# Mutating a nanobody against a BrnT family toxin

The target is a BrnT family toxin from an Acidobacteriota bacterium.

Target sequence: MFRWDESKREKVIAEHGVDFAGIEDVFDDPFGVYYDDFNHSGEEMRYAVIGKTARYGLVILIFSAQGEEIRFITARRAEKWMVKKYERQRKRY

Starting nanobody, numbered sequentially along the chain: QVQLQESGGGLVQAGGSLRLSCAASGSITNIIKMGWYRQAPGKQREFVAISFDDFTLLAGSVKGRFTISRDNAKNTVYLQMNSLEPEDTAVYYCNVQDDDDYYWGQGTQVTVSA

Co-folded model of the target and the binder:
Amino acid sequence: MFRWDESKREKVIAEHGVDFAGIEDVFDDPFGVYYDDFNHSGEEMRYAVIGKTARYGLVILIFSAQGEEIRFITARRAEKWMVKKYERQRKRY
Amino acid sequence: QVQLQESGGGLVQAGGSLRLSCAASGSITNIIKMGWYRQAPGKQREFVAISFDDFTLLAGSVKGRFTISRDNAKNTVYLQMNSLEPEDTAVYYCNVQDDDDYYWGQGTQVTVSA
Repeated sequence: MFRWDESKREKVIAEHGVDFAGIEDVFDDPFGVYYDDFNHSGEEMRYAVIGKTARYGLVILIFSAQGEEIRFITARRAEKWMVKKYERQRKRY
Repeated sequence: QVQLQESGGGLVQAGGSLRLSCAASGSITNIIKMGWYRQAPGKQREFVAISFDDFTLLAGSVKGRFTISRDNAKNTVYLQMNSLEPEDTAVYYCNVQDDDDYYWGQGTQVTVSA
């Protein structure tokens, strides 16, 4: 299940132009690039995925997870280096 | 260099079960993600399930019927497929992310007959 804080969702829209509700399909991307242990700032383990979304193209999503629950922390469109990393993997297959 | 060995595919009647396995070996650094994707003829490769760290995610179309599990000591991921339907017929691919490197298996055919 996907969850997020509504006030954080509004902040991310304002700051990054990306709506959490519009990027759940990032997890469907077979070429998504995952990172663990990303950007520790508290007690909770954070992860990242760089993947394609229908609404925004390539995004990076920072999330936490426990069991089958995924909580969105922040998101933005992919930076140039992320695009290069993603495209390298996609071109290999 | 990571090598993937998939097994467990085959022909089964609707309602049956199969268990796929994918074992990773070779020069493994840090396996972050192990997962399963599938591709039916004429269709795009689609997400089935992933396991990373201590959590899992399954596609909505297989939730409740499929289970993904992982044996970290053996670097092996399993896909238990129950209540199989003809629509599950596809080549199933194992995918592994080891650090910054990505590996795909050769695929194993699953055929579900009515």

Every structure and every effect described here is a computed prediction rather than a measurement.

1. We begin with D54V and F55T in the nanobody's CDR2. D54 only grazes target G67, while F55 rests against target A65, G67 and I70. The pair is predicted to be tolerated, and the starting sequence remains our baseline. Valine still grazes G67, and threonine keeps A65 and I70. CDR3 gains some contacts, which may offset losing the ring.

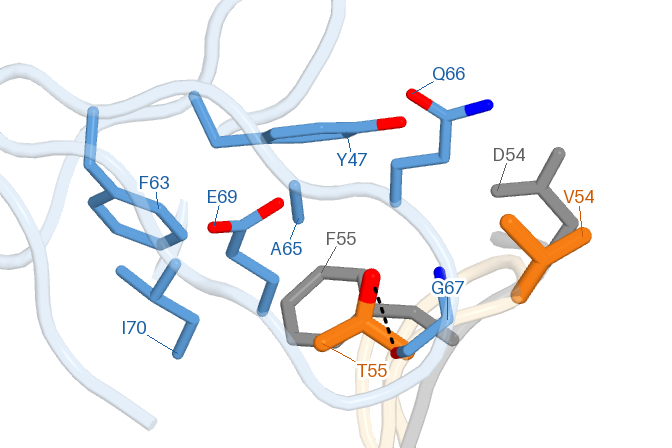
D54V and F55T near target A65, G67 and I70, with old side chains gray, new ones orange and target residues blue. Only one of the repeated predictions is pictured each time, with dashes for its possible hydrogen bonds; a bond that most other predictions lack is treated as absent in the text.

2. Next come Q97T and Y102S in CDR3. Q97 lies against target Y34 and hydrogen-bonds to its backbone, and Y102 contacts target V33 and Q89. The modelled interaction gets much weaker, and the nanobody cannot be placed reliably. Shortening both side chains probably removes too much contact, though their effects cannot be separated.

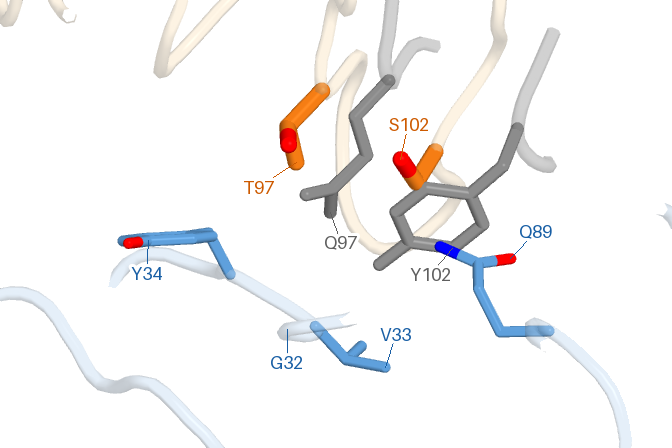
Q97T and Y102S beside target V33, Y34 and Q89.

3. Y102F alone removes the hydroxyl from the ring that meets target V33 and Q89. This is computed to be favorable and becomes the baseline. Phenylalanine keeps both contacts, adds target G32 and makes a backbone hydrogen bond to target Y93. In this background, the ring may settle more closely without its hydroxyl.

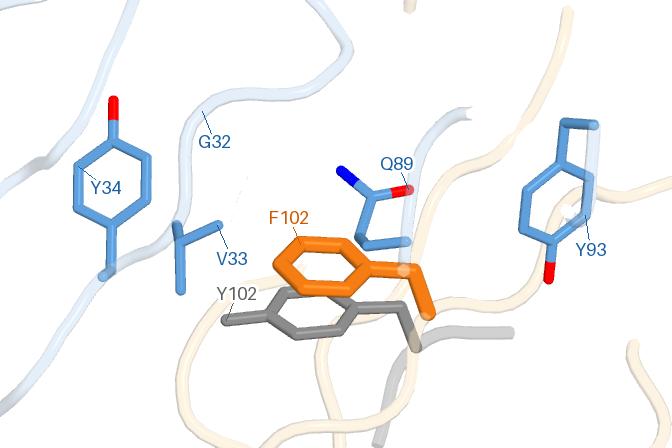
Y102F among target G32, V33, Q89 and Y93.

4. Now we pair I50S in CDR2 with N95W in CDR3. I50 leans on target Y34, and N95 just reaches target P30. The design is predicted to be severely damaging, with no dependable binding geometry. Lost hydrophobic contact with Y34, crowding by the tryptophan, or both could be responsible.

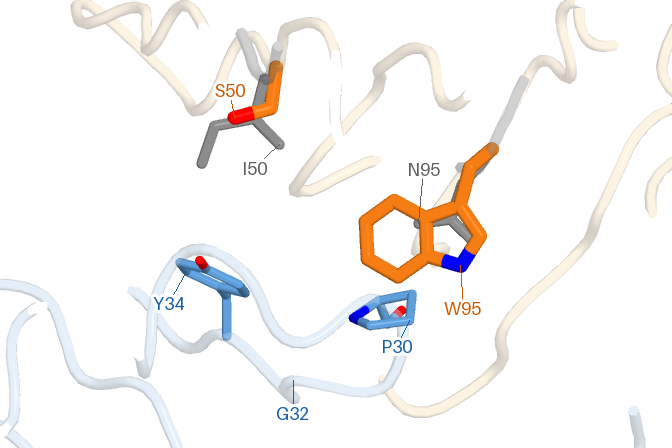
I50S and N95W with target P30, G32 and Y34.

5. F52W and F55L change both CDR2 phenylalanines. F52 sits among target Y34, Y47 and F63, and F55 covers target A65 and I70. Together the mutations are predicted to destabilize the complex greatly, leaving its arrangement uncertain. Tryptophan may be too large for that aromatic cluster, but the leucine could also contribute.

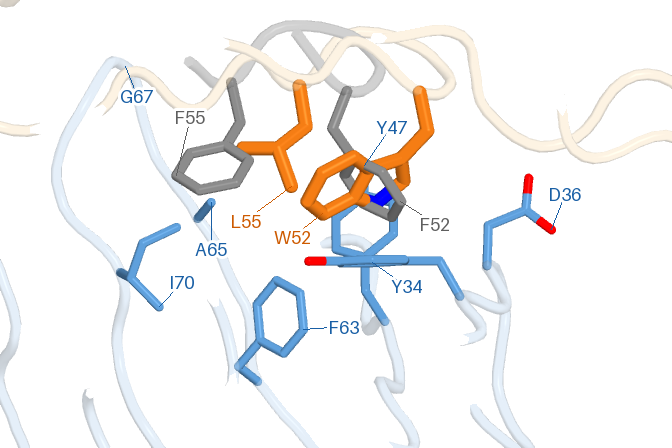
F52W and F55L near target Y34, Y47, F63, A65 and I70.

6. This design combines I32L in CDR1 with L57N in CDR2. I32 touches target Y34, and L57 meets a hydrophobic patch of target F2, F27 and I70. The modelled interaction is essentially unchanged, so the baseline stays. Both new residues make only faint contact, but binder K33 gains hydrogen bonds to the backbone of target P30 and G32, perhaps compensating.

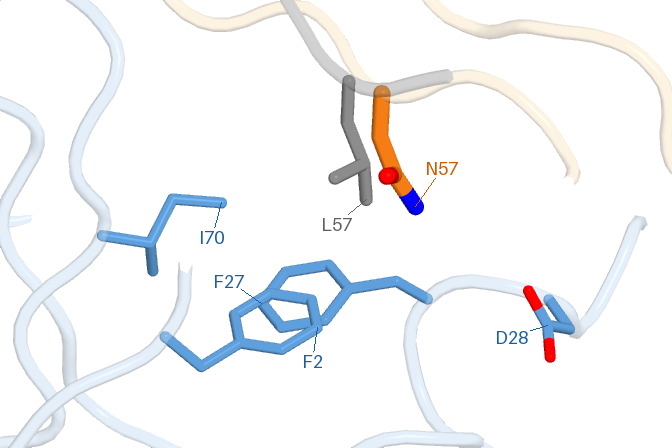
L57N beside target F2, F27, D28 and I70.

7. Take F55M together with D100E in CDR3. F55 contacts target A65 and I70, while D100 forms a salt bridge with target K85. The combination is computed to be neutral and is not kept. Methionine retains its predecessor's partners and adds target F63. Glutamate keeps the bridge, touches target Y35 and makes a backbone hydrogen bond to target Q89. Extra contacts, then, need not raise predicted affinity.

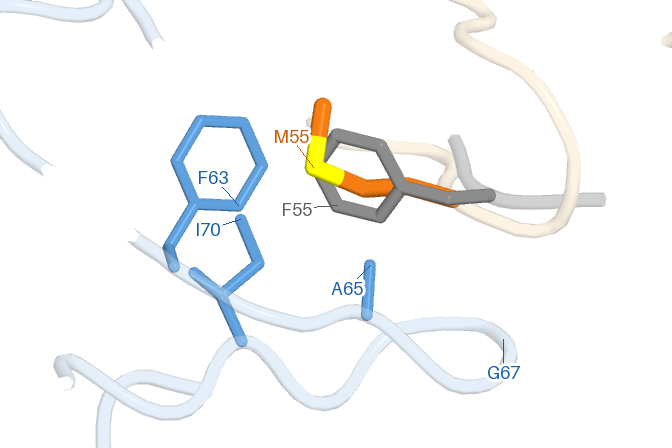
F55M against target F63, A65 and I70.

8. D100E returns, now with D54N. In the baseline, D100 pairs with target K85 and D54 skims target G67. The modelled interaction gets stronger, and we carry both mutations forward. E100 again engages target Y35, K85 and Q89, while N54 lightly touches target M45 and Y47. Since D100E brought no gain in design 7, removing the charge at 54 is a plausible cause, though neither mutation is tested alone.

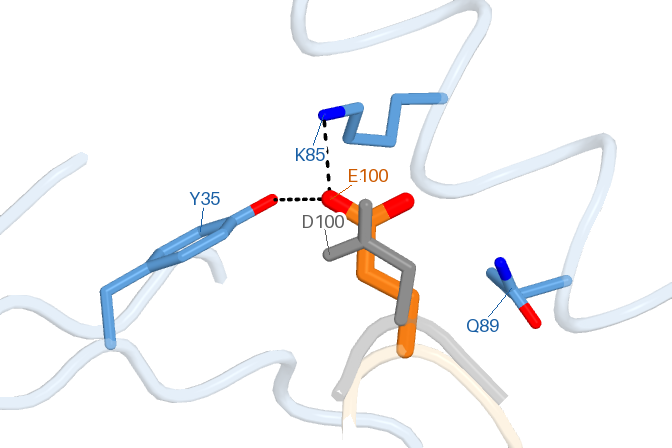
D100E with target Y35, K85 and Q89.

9. Here the mutations are L57F and, in CDR3, D101Y. L57 rests on target F2, F27 and I70, and D101 forms a salt bridge with target R92. The result is computed to be unfavorable. Phenylalanine reaches the same patch, but tyrosine finds no lasting partner. Losing the salt bridge is a likely cost, although the larger residue at 57 may matter too.

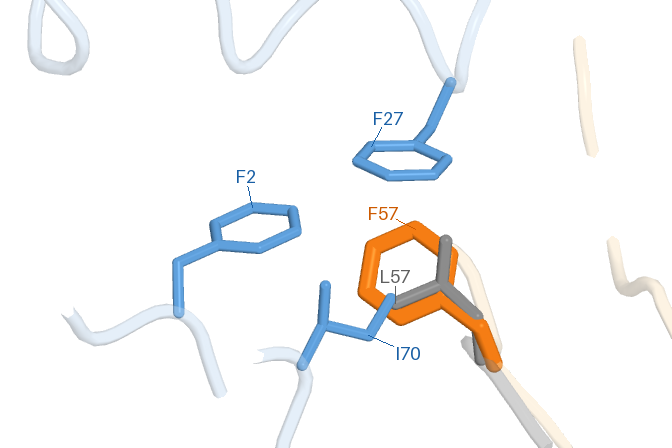
L57F against target F2, F27 and I70.

10. Q97N shortens the amide side chain that contacts target Y34 and bonds to its backbone. This is predicted to be damaging. Asparagine preserves both interactions, but contacts shift around it: CDR1 gains some, while binder I50 loses target Y34 and binder F55 loses target Y47 and F63. The shorter reach may reposition this baseline at CDR2's expense.

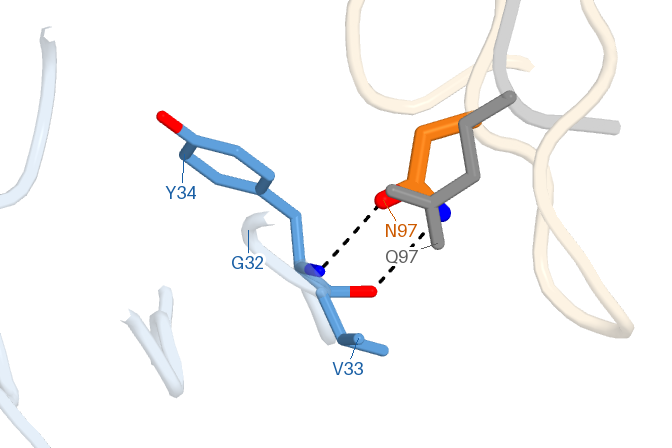
Q97N alongside target G32, V33 and Y34.

11. F52Y adds a hydroxyl to the CDR2 ring lying against target Y34 and Y47. The modelled interaction gets weaker. Tyrosine keeps that packing and adds hydrogen bonds to target Y35 and D36, so the contacts do not explain the loss. Possibly those bonds fail to repay the cost of taking a hydroxyl out of water.

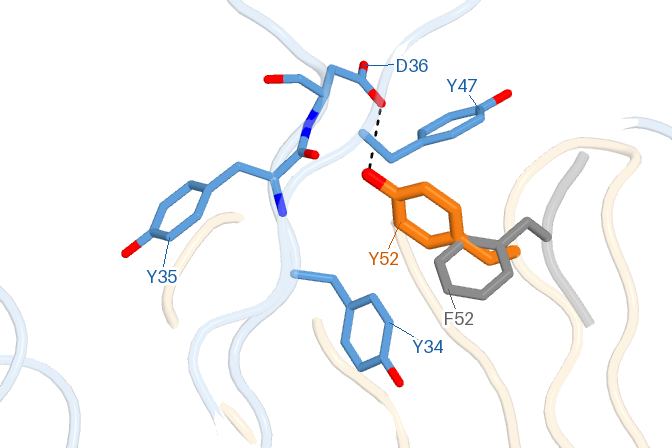
F52Y among target Y34, Y35, D36 and Y47.

12. With N54M, we replace a small polar residue that brushes target M45 and Y47. The mutation is predicted to destabilize the complex. Methionine makes no consistent contact, and neighboring binder F55 loses Y47. A long, flexible hydrophobic chain seems poorly suited to this spot.

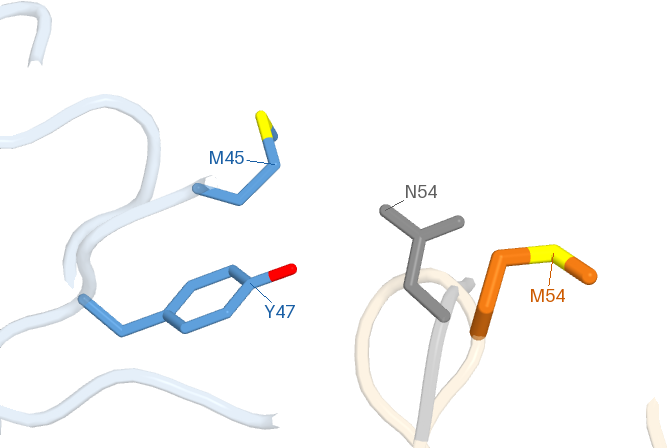
N54M near target M45 and Y47.

13. Consider N30R in CDR1 with F52M. N30 has no regular partner, while F52 contacts target Y34 and Y47. This design is predicted to be advantageous and becomes the baseline. Arginine reaches target D36 to form a salt bridge, and methionine maintains contact with both tyrosines. The new charge pair is an appealing explanation, but methionine's flexibility could help as well.

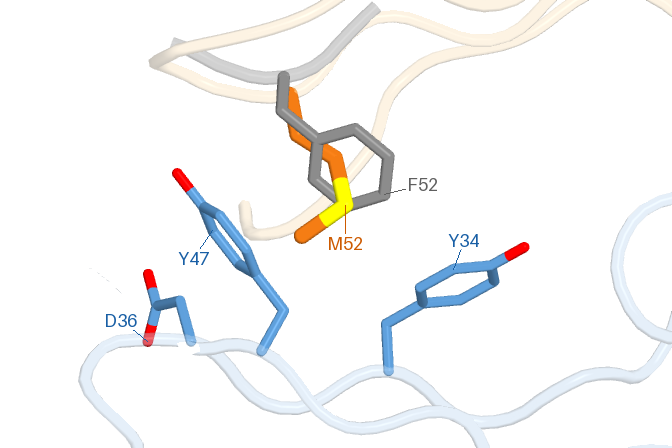
F52M beside target Y34, D36 and Y47.

14. E100Y replaces the glutamate that bridges to target K85, touches target Y35 and makes a backbone hydrogen bond to target Q89. It is predicted to be tolerated, without displacing the baseline. Tyrosine holds none of these contacts, which suggests that they contribute little overall. Surface salt bridges often gain little over interactions with water.

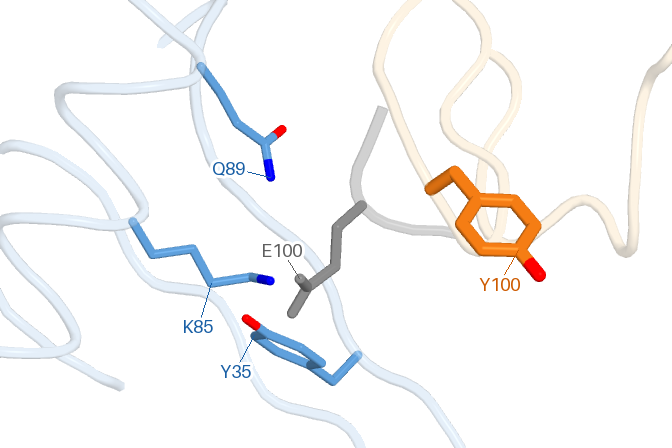
E100Y near target Y35, K85 and Q89.

15. D53E lengthens an acidic CDR2 residue lying close to another negative charge, target D36. The computed effect is neutral, and we keep aspartate. Glutamate remains near D36, so any repulsion presumably persists.

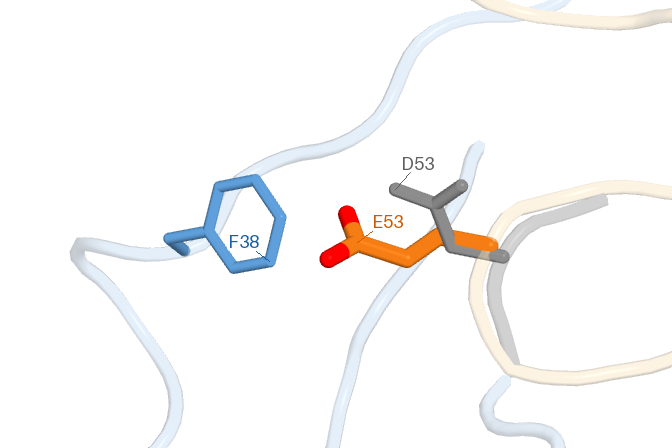
D53E with target F38.

16. Back in CDR3, we have Q97Y and F102P. Q97 holds target Y34 through packing and a bond to its backbone, and F102 lies across target G32, V33 and Q89. The pair is computed to be strongly unfavorable. Tyrosine leaves Y34 for G32, V33 and Q89, while proline retains only Q89. Giving up both the Y34 bond and the broad ring at 102 probably outweighs the new contacts.

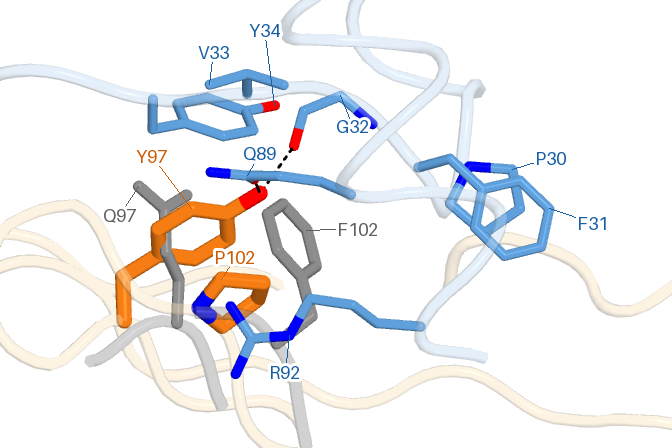
Q97Y and F102P among target G32, V33, Y34 and Q89.

17. This design brings together I28L in CDR1 with Q97N and D99E in CDR3. Of the old residues, only Q97 consistently touches the target, at Y34. The set is predicted to stabilize the complex, and all three enter the baseline. N97 keeps the Y34 interactions, while L28 and E99 find no stable partners. Binder I32 gains target Y35 and D36, and binder D101 bonds to target Q89, though E100 loses its salt bridge. Q97N alone was unfavorable in design 10, so the difference presumably lies in its companions or in the intervening N30R and F52M.

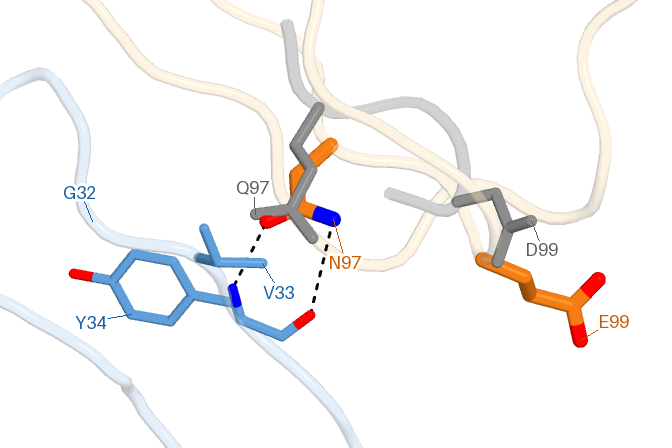
Q97N and D99E with target G32, V33 and Y34.

18. Now N54T accompanies F102Y. In this baseline, N54 hydrogen-bonds to target Y47 and, backbone to backbone, to target G67. F102 contacts target F31, V33, Q89 and Y93. The modelled interaction gets stronger, and both mutations are kept. Those contacts survive, while threonine adds packing against target Q66 and a bond to the backbone of target A65. The restored tyrosine bonds to the backbone of target R90, a partner it lacked before design 3. Either addition could account for the gain.

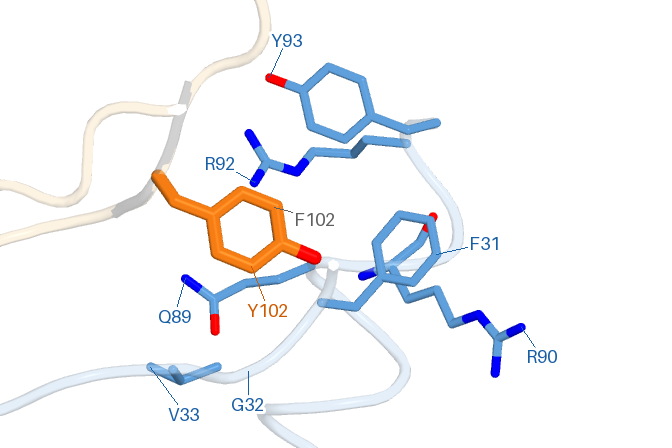
F102Y among target F31, V33, Q89, R90 and Y93.

19. We turn to I32G and K33Y in CDR1, with F55W. I32 spans target Y34, Y35 and D36, K33 also meets Y34, and F55 nestles among target Y47, F63, A65, Q66 and I70. The design is predicted to be highly damaging, and no trustworthy arrangement emerges. Glycine removes a packing side chain while the larger rings may crowd the interface, but we cannot single out one cause.

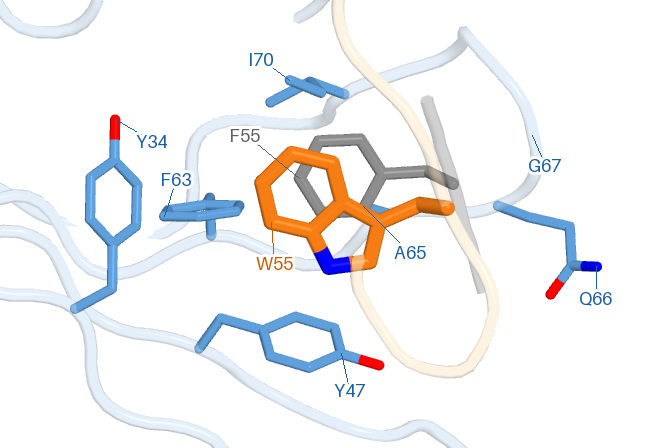
F55W near target Y47, F63, A65, Q66 and I70.

The best overall is design 18, whose modelled interaction is much stronger than the starting nanobody's and whose interface is confidently predicted. It carries I28L, N30R, F52M, D54T, Q97N, D99E and D100E, with position 102 back at tyrosine.

Final sequence: QVQLQESGGGLVQAGGSLRLSCAASGSLTRIIKMGWYRQAPGKQREFVAISMDTFTLLAGSVKGRFTISRDNAKNTVYLQMNSLEPEDTAVYYCNVNDEEDYYWGQGTQVTVSA

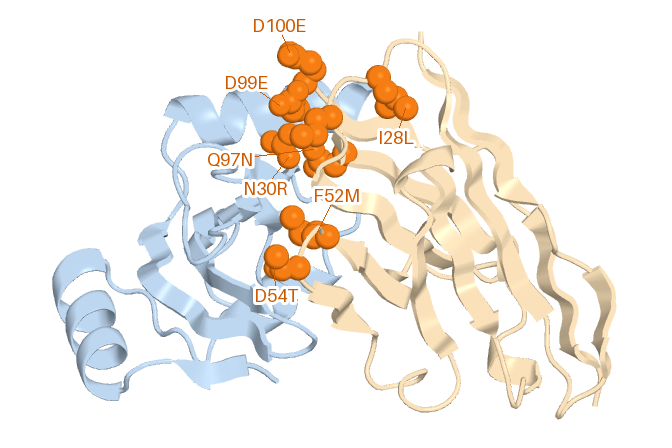
The whole final complex, with the target pale blue, the nanobody pale orange and side chains that differ from the start as orange spheres.

So what does this target want? The predictions favor surrounding target Y34 with binder I32, K33, I50 and a nonpolar methionine or phenylalanine at 52, plus an amide at 97 that bonds to its backbone. The preferred amide length depends on the background. In CDR2, they favor a small, uncharged hydrogen-bonding residue at 54. Binder F55 and L57 cover the hydrophobic surface around target I70, although smaller residues are tolerated in some combinations.

They also favor an aromatic ring at 102 against target V33 and Q89, with framework Y37 and W104 resting on target P30. The preferred charges are arginine at 30 facing target D36 and aspartate at 101 facing target R92, though neither is tested alone. The salt bridge from 100 appears dispensable.

The predictions argue against tyrosine at 52 and methionine at 54. The largest predicted losses come from combinations that replace both the amide at 97 and the aromatic ring at 102, or that introduce tryptophan at 52, 55 or 95 while trimming another packing side chain.